The target is a YhgA-like transposase from Eubacteriales.

Target sequence, possibly a single domain of the protein: MLLTEYNEAETMELFKAEYLAEGMEKGMEKGMEKGMEKRLVEQICKKLAKKKSVAAIADELEESEARIELICKIAENYAPNYDVDAILQELSKEA

Starting nanobody, numbered sequentially along its chain: QVQLVESGGGLVQPGRSLRLSCAASGYTSIILYMAWYRQAPGKQRELVASILSNGNPDYADSVKGRFTISRDNGKNTVYLQMNSLKPEDTAVYYCNVGADEYWGQGTQVTVSS

The predicted pose of the binder on its target:
């Protein structure tokens, strides 16, 4: 009885810790992905302000032209100020 | 190979109109920025009008209200409708698609009485 209850309580603590660690790891991965996308959009907007082509931007940032074109089409609706957060919000709706 | 071909220039009297065209070829992605520049003899090249792929135009003050820029994305072609032409509009007109520094041969516009 006591050994069984002690083992069940310990097992529940281990499952709880594993579940929390998995949730924190997934939350960190999503945060890193959003941060990387924000940085990418920031760089794209700087290059758009310089009137660079999709091909030039894609080459300089080492990204596909398809991805750069998608972001640029959204971003040019925010020219000349390029509100990066608004662009990111619109990109998330297209996902 | 990227190519820009301007057309539609000519000799016209003041107050008349011309329509310029520029066809872009050799692009695999949408052309985001298209523009018309002009250069008179002995002067620096200047921006006349620009247009984004969403159709949003911008004009130099000297042509605002007289010139209209438009584009056909399906043909990768930009147009400049030039109304109420003045002698000071005399120049070689060039189209450009951004910072890539590609320029066509240009088309001469001469406005003379």
């Amino acid at each position: 009885m006591l050994l069984t209850e002690y083992n069940e309580a310990e097992t529940m603590e281990l499952f709880k810790a594993e579940y929390l660690a998995e949730g924190m790891e997934k939350g960190m991965e999503k945060g890193m992905e959003k941060g990387m996308e924000k940085r990418l959009v920031e760089q794209i907007c700087k290059k758009l302000a310089k009137k660079k082509s999709v091909a030039a931007i894609a080459d300089e940032l080492e990204e596909s032209e398809a991805r750069i074109e998608l972001i640029c089409k959204i971003a040019e609706n925010y020219a000349p100020n390029y509100d990066v957060d608004a662009i990111l919000q619109e990109l998330s709706k297209e996902a | 190979q990227v190519q820009l071909v301007e057309s539609g220039g000519g000799l016209v009297q003041p107050g008349r109109s011309l329509r310029l065209s520029c066809a872009a070829s050799g692009y695999t992605s949408i052309i985001l920025y298209m523009a018309w520049y002009r250069q008179a003899p002995g002067k620096q090249r200047e921006l006349v009008a620009s247009i984004l792929s969403n159709g949003n135009p911008d004009y130099a003050d000297s042509v605002k209200g007289r010139f209209t820029i438009s584009r056909d994305n399906g043909k990768n072609t930009v147009y400049l409708q030039m109304n109420s032409l003045k002698p000071e509009d005399t120049a070689v007109y060039y189209c450009n698609v951004g910072a890539d520094e590609y320029w066509g041969q240009g088309t001469q516009v001469t406005v003379s009485s």

All structures and binding effects described here come from computation rather than measurement.

What happens when the starting binder receives L32M in CDR1 and L52W in CDR2? The pair is predicted to stabilize the complex. M32 keeps the leucine's contacts with target V54 and C72 and also reaches L48 and E76. W52 lies against target L48, K51 and E76, where leucine only grazed E76 and A79. Fuller nonpolar coverage probably helps, though neither swap can be credited alone. This design becomes the current lead.

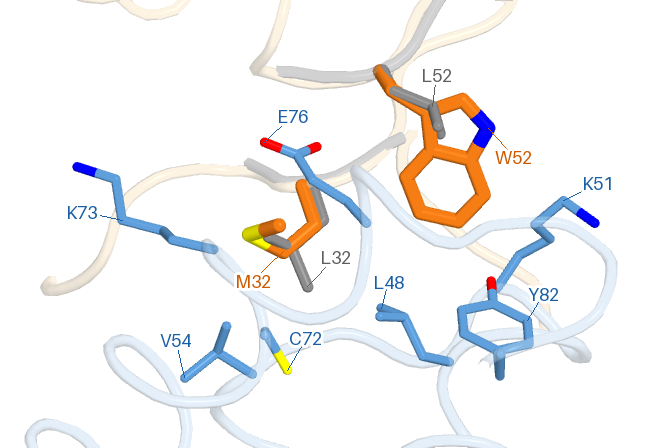
L32M and L52W near target L48, K51, V54, C72 and E76, with old side chains gray, new ones orange and target residues blue. Here and below, any dashes link polar atoms that lie close in one sampled model; some don't hold up in repeat predictions, and the text doesn't count them.

How does the current lead respond to Y33D in CDR1? Predicted binding is essentially unchanged. The tyrosine rested against target K51, and aspartate keeps that contact while adding a salt bridge. Hydrogen bonds also appear from binder I30, S50 and E101 to target E69, K51 and S53, respectively. These gains may only offset the lost ring surface and the cost of stripping water from a charge. Y33 stays.

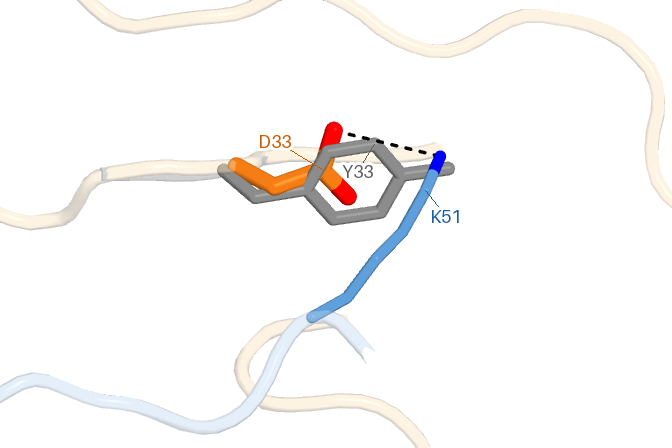
Y33D beside target K51.

What does A99D do in CDR3? The design ranks about the same, so the swap is not kept. A99 makes a backbone-to-backbone hydrogen bond with target K51, whereas D99 has no lasting contact with the target. The contacts do not explain why that loss costs so little.

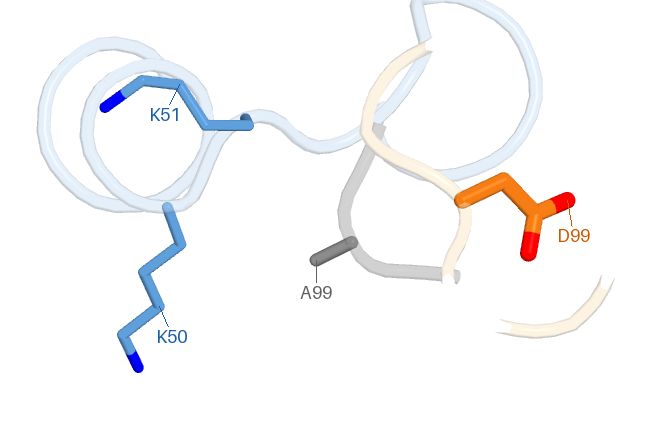
A99D with target K50 and K51.

Suppose the binder's CDR2 takes W52Y instead? Predicted affinity decreases sharply. Tryptophan spans target L48, K51 and E76, while tyrosine touches only K51, to which it also hydrogen bonds. The new bond apparently cannot replace the wider coverage in this setting, and W52 remains.

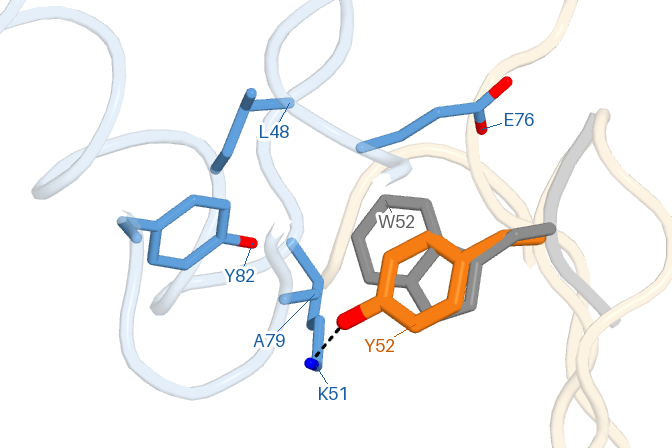
W52Y near target L48, K51 and E76.

What about W52A together with E101Q in CDR3? This design is computed to be strongly unfavorable. Alanine gives up the tryptophan's contacts with target L48 and K51 and only brushes E76. Binder position 101 has no persistent contact as either glutamate or glutamine, so the missing bulk at 52 is the likelier cause, though it is not tested separately.

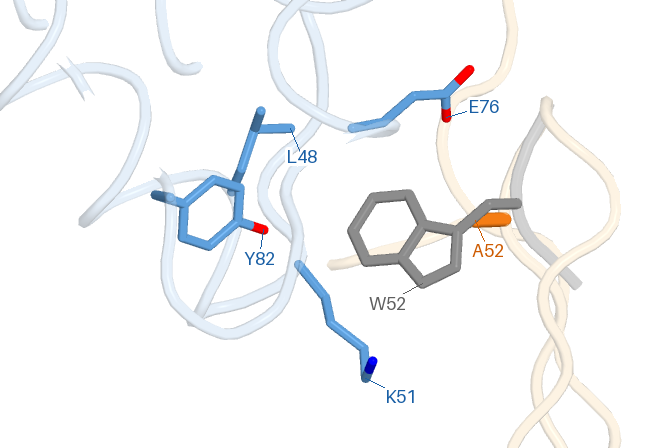
W52A with target L48, K51 and E76.

How do Y33R and W52F fare together? They are predicted to destabilize the complex greatly. Both original residues touch target K51, but the variant cannot be placed with confidence, so its contacts are unknown. Arginine could repel that lysine and phenylalanine could cover less than tryptophan, but both explanations are conjecture.

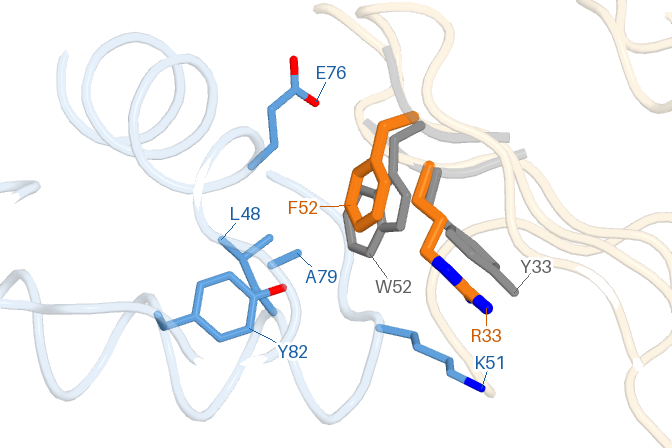
Y33R and W52F around target L48, K51 and E76.

What follows from the CDR1 swaps S29D and Y33F? Predicted binding is reduced. Binder S29 touches target V54 and hydrogen bonds to E65. Aspartate still touches both, but loses the bond and brings a negative charge close to target E65 and E69. F33 rests on target K51 as tyrosine did, which points to repulsion at 29 as the more plausible cause.

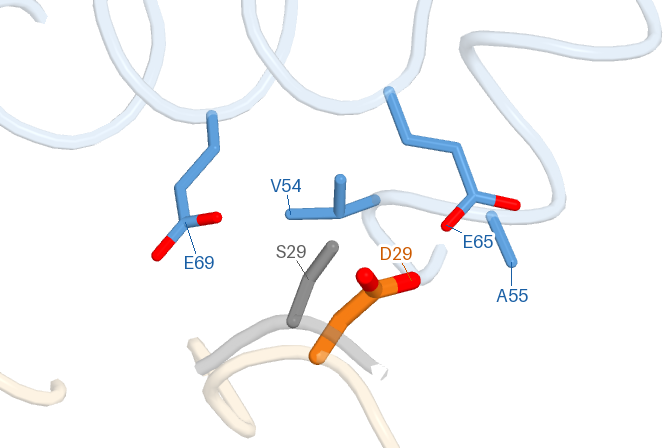
S29D near target V54, E65 and E69.

How does the binder handle M32W with Y33E? It ranks far worse, and no reliable bound arrangement emerges. In the current lead, M32 fits among target L48, V54, C72 and E76, while Y33 meets K51. A rigid tryptophan may be too large for the space a flexible methionine fills, but the glutamate could also contribute.

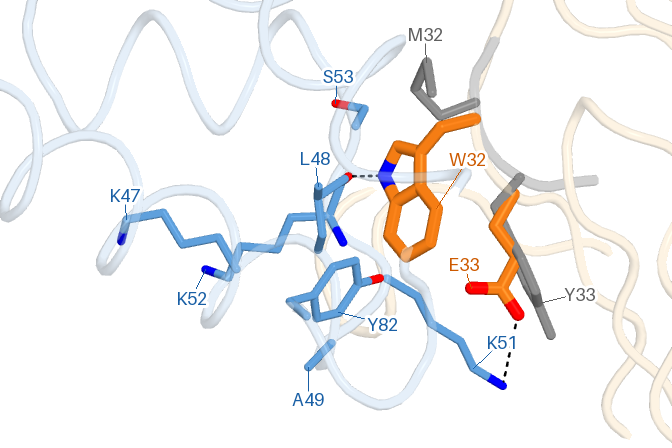
M32W and Y33E near target L48, K51, K52 and S53.

What is the effect of S53H in the binder's CDR2? Predicted affinity increases. Serine and histidine both hydrogen bond to target E76 through backbone and side chain, so the contacts do not account for the gain. Histidine can be a good hydrogen bond donor to a carboxylate and might offer better geometry. The design is now the current lead, carrying M32, W52 and H53.

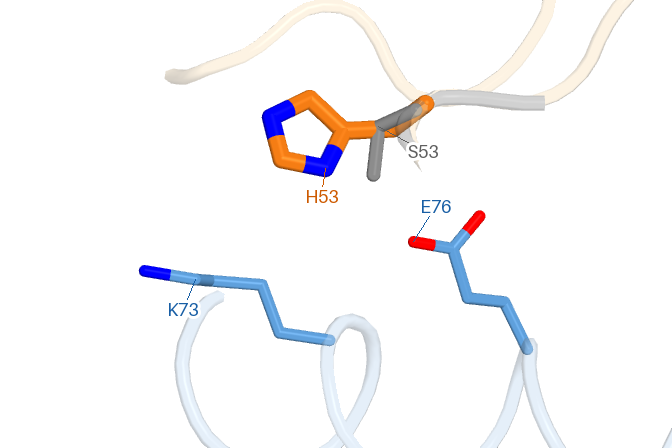
S53H beside target K73 and E76.

What if N54Y in CDR2 is combined with G98R in CDR3? The combination is computed to be highly unfavorable, with no trustworthy pose. In the current lead, binder N54 hydrogen bonds to target E76 and N77, and G98 just grazes target K51. Tyrosine might disrupt those bonds, or arginine might crowd and repel the lysine. Their effects cannot be separated.

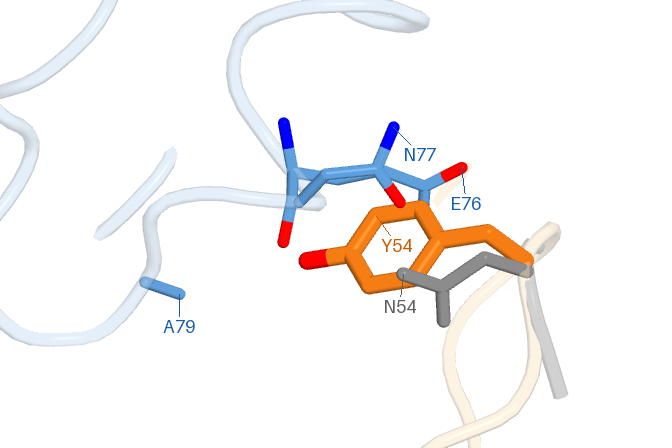
N54Y near target E76, N77 and A79, with the variant laid onto the earlier design's pose.

How does G98L do on its own? It ranks worse. Leucine makes only the same glancing contact with target K51 as glycine, so the interface offers no clear explanation. The CDR3 loop may depend on glycine's small size or backbone freedom, and G98 is retained.

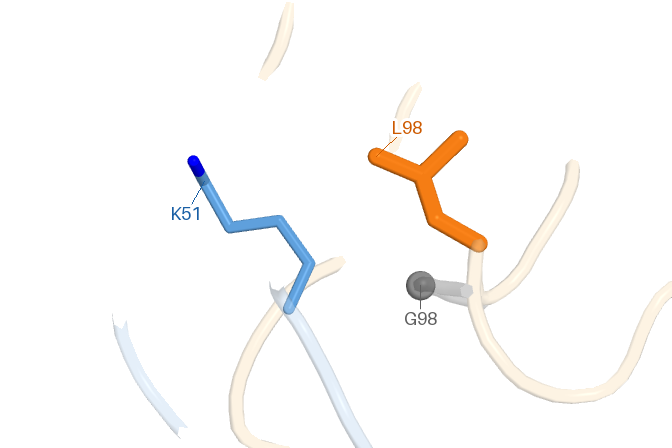
G98L with target K51.

What comes of I30R in CDR1 plus D100E in CDR3? The pair is predicted to destabilize the complex. R30 keeps the isoleucine's contacts with target E69 and K73, adding a salt bridge and a backbone hydrogen bond to E69. E100 trades the aspartate's hydrogen bond to target S53 for one to that residue's backbone, and lies against target K52, S53 and A56. However, binder H53 loses its side-chain bond to target E76, which may outweigh these additions.

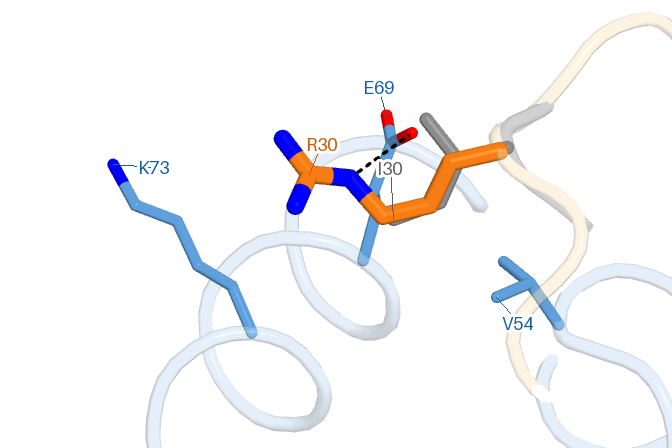
I30R near target V54, E69 and K73.

Where do N54D and A99I leave the design? Predicted binding is greatly reduced, and the binder's position becomes uncertain. Both swaps alter hydrogen-bonding residues: binder N54 engages target E76 and N77, and A99 pairs with the backbone of target K51. Aspartate could repel E76, and branched isoleucine could hinder the backbone pairing, but neither idea is established.

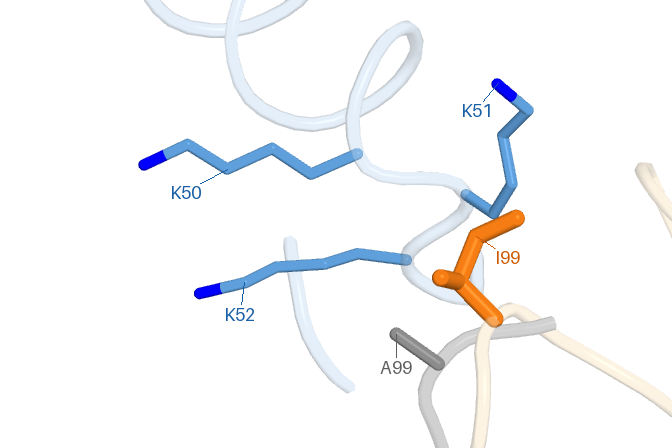
A99I near target K50, K51 and K52, with the variant laid onto the earlier design's pose.

What happens with I30Y and Y33S in CDR1? This design ranks much worse. Y30 keeps the contacts with target E69 and K73 and hydrogen bonds to E76, while S33 scarcely reaches target K51. Binder S50, W52 and E101 gain contacts, but T28 loses its bond to target E65, S29 leaves target V54, and H53 loses its side-chain bond to E76. The binder seems to shift at a net cost.

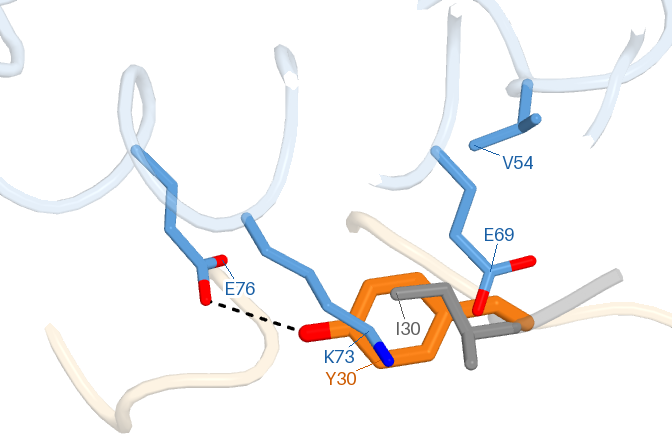
I30Y, from the design that includes Y33S, near target V54, E69, K73 and E76.

And I30Y alone? Predicted affinity decreases steeply, so this swap needs no partner to do harm. Tyrosine touches target E69 and K73 just as isoleucine does, yet binder T28, S29 and M32 lose contact with target E65, V54 and L48, respectively. The larger ring probably displaces CDR1, and I30 stays.

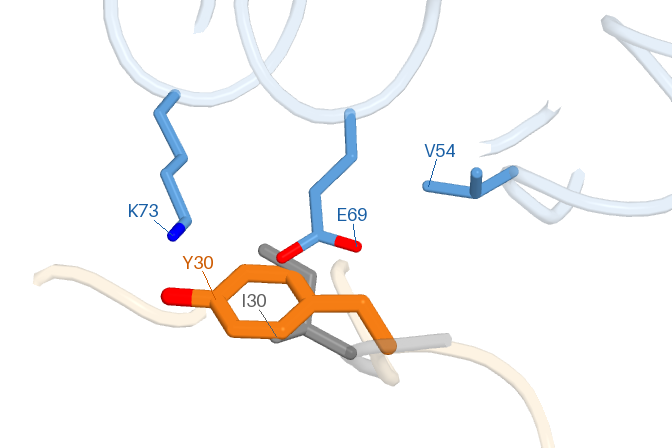
I30Y alone with target V54, E69 and K73.

What results from pairing Y33H with W52L? Predicted binding is improved. Tyrosine touched only target K51, whereas H33 also lies against L48 and hydrogen bonds to its backbone. L52 gives up the tryptophan's hold on target L48 and K51 and settles on E76. Binder S50, N54 and E101 gain contacts with target K51, the E76 backbone and S53, while T28 releases target E65, and S29 and M32 leave V54. Histidine seems to take over the tryptophan's role, which could explain why a smaller residue at 52 works here. Both swaps enter the current lead.

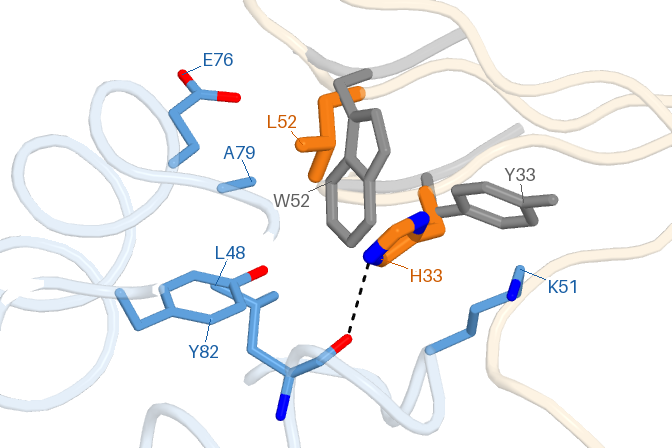
Y33H and W52L around target L48, K51 and E76.

How does A99W in CDR3 affect this lead? It is predicted to destabilize the complex severely. Tryptophan touches target K51 and K52 but lacks the alanine's backbone bond to K51. Binder S29 and I30 gain contacts, yet M32 leaves target L48, and H33 loses both its bond to L48 and its contact with K51. Since A99D gave up the backbone bond with little effect, disruption of CDR1 by the bulky ring is the likelier problem.

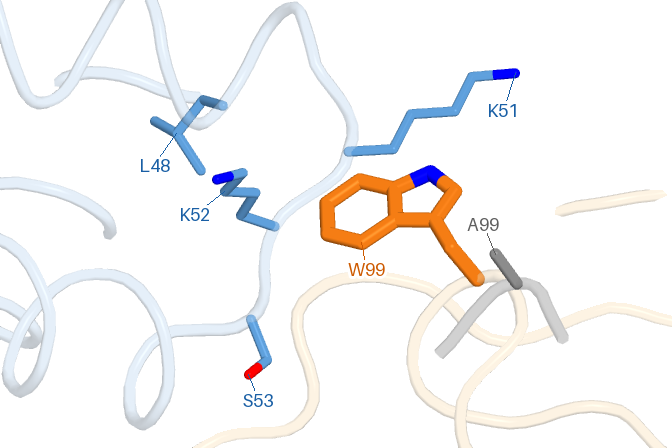
A99W near target L48, K51, K52 and S53, with the old binder laid onto the new pose.

What do H53S and N54S do together in CDR2? They are computed to be very unfavorable, and the pose is no longer dependable. In the current lead, both binder residues hydrogen bond to target E76, and N54 also bonds to N77. Earlier leads accommodated serine at 53, which casts more suspicion on N54S without isolating it.

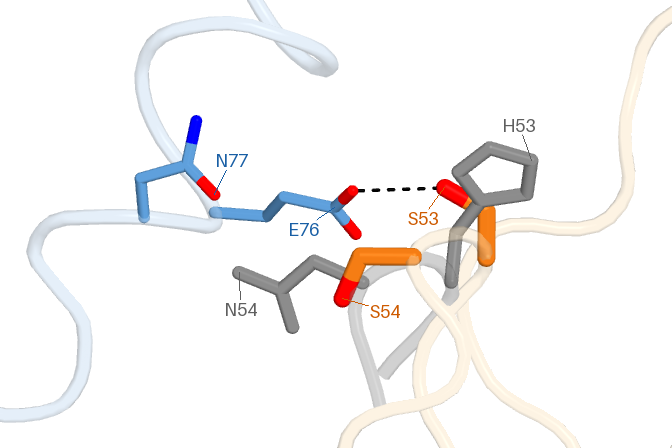
H53S and N54S with target E76 and N77.

The best design overall is the one reached with Y33H and W52L. It ranks far better than the start and has a confidently predicted interface. It carries L32M, Y33H and S53H, with position 52 back at its original leucine.

Its sequence is: QVQLVESGGGLVQPGRSLRLSCAASGYTSIIMHMAWYRQAPGKQRELVASILHNGNPDYADSVKGRFTISRDNGKNTVYLQMNSLKPEDTAVYYCNVGADEYWGQGTQVTVSS

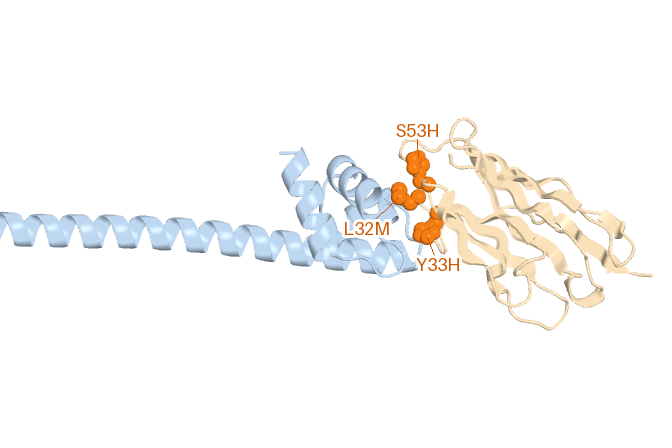
The whole final complex, with the target pale blue, the binder pale orange and side chains that differ from the start as orange spheres.

The predictions favor a binder that holds both the L48 and K51 patch of the target and the helical stretch from E69 to N77. In CDR1, they favor a moderately sized hydrophobic residue such as I30 against target E69 and K73, a flexible M32 against L48, C72 and E76, and H33 to cover K51 and bond to the L48 backbone. Binder L47, in the framework, and S50 also rest against K51.

In CDR2, the favored arrangement uses the hydrogen-bonding side chains of H53 and N54 to engage target E76, with N54 also reaching N77. Position 52 appears to need a sizable hydrophobic residue matched to its neighbors: tryptophan alongside Y33, or leucine alongside H33. In CDR3, small residues are preferred at 98 and 99, where A99 pairs with the backbone of target K51, while E101 bonds to target S53.

The predictions argue against large aromatics at binder positions 30 and 99, leucine at 98, and tyrosine at 52 alongside Y33. With less certainty, because these swaps came in pairs, they also discourage tryptophan at 32, alanine at 52, replacing N54, and negative charge near target E65 and E69. Added salt bridges bring no predicted gain in the designs that form them, and a new contact is best judged by what it displaces elsewhere.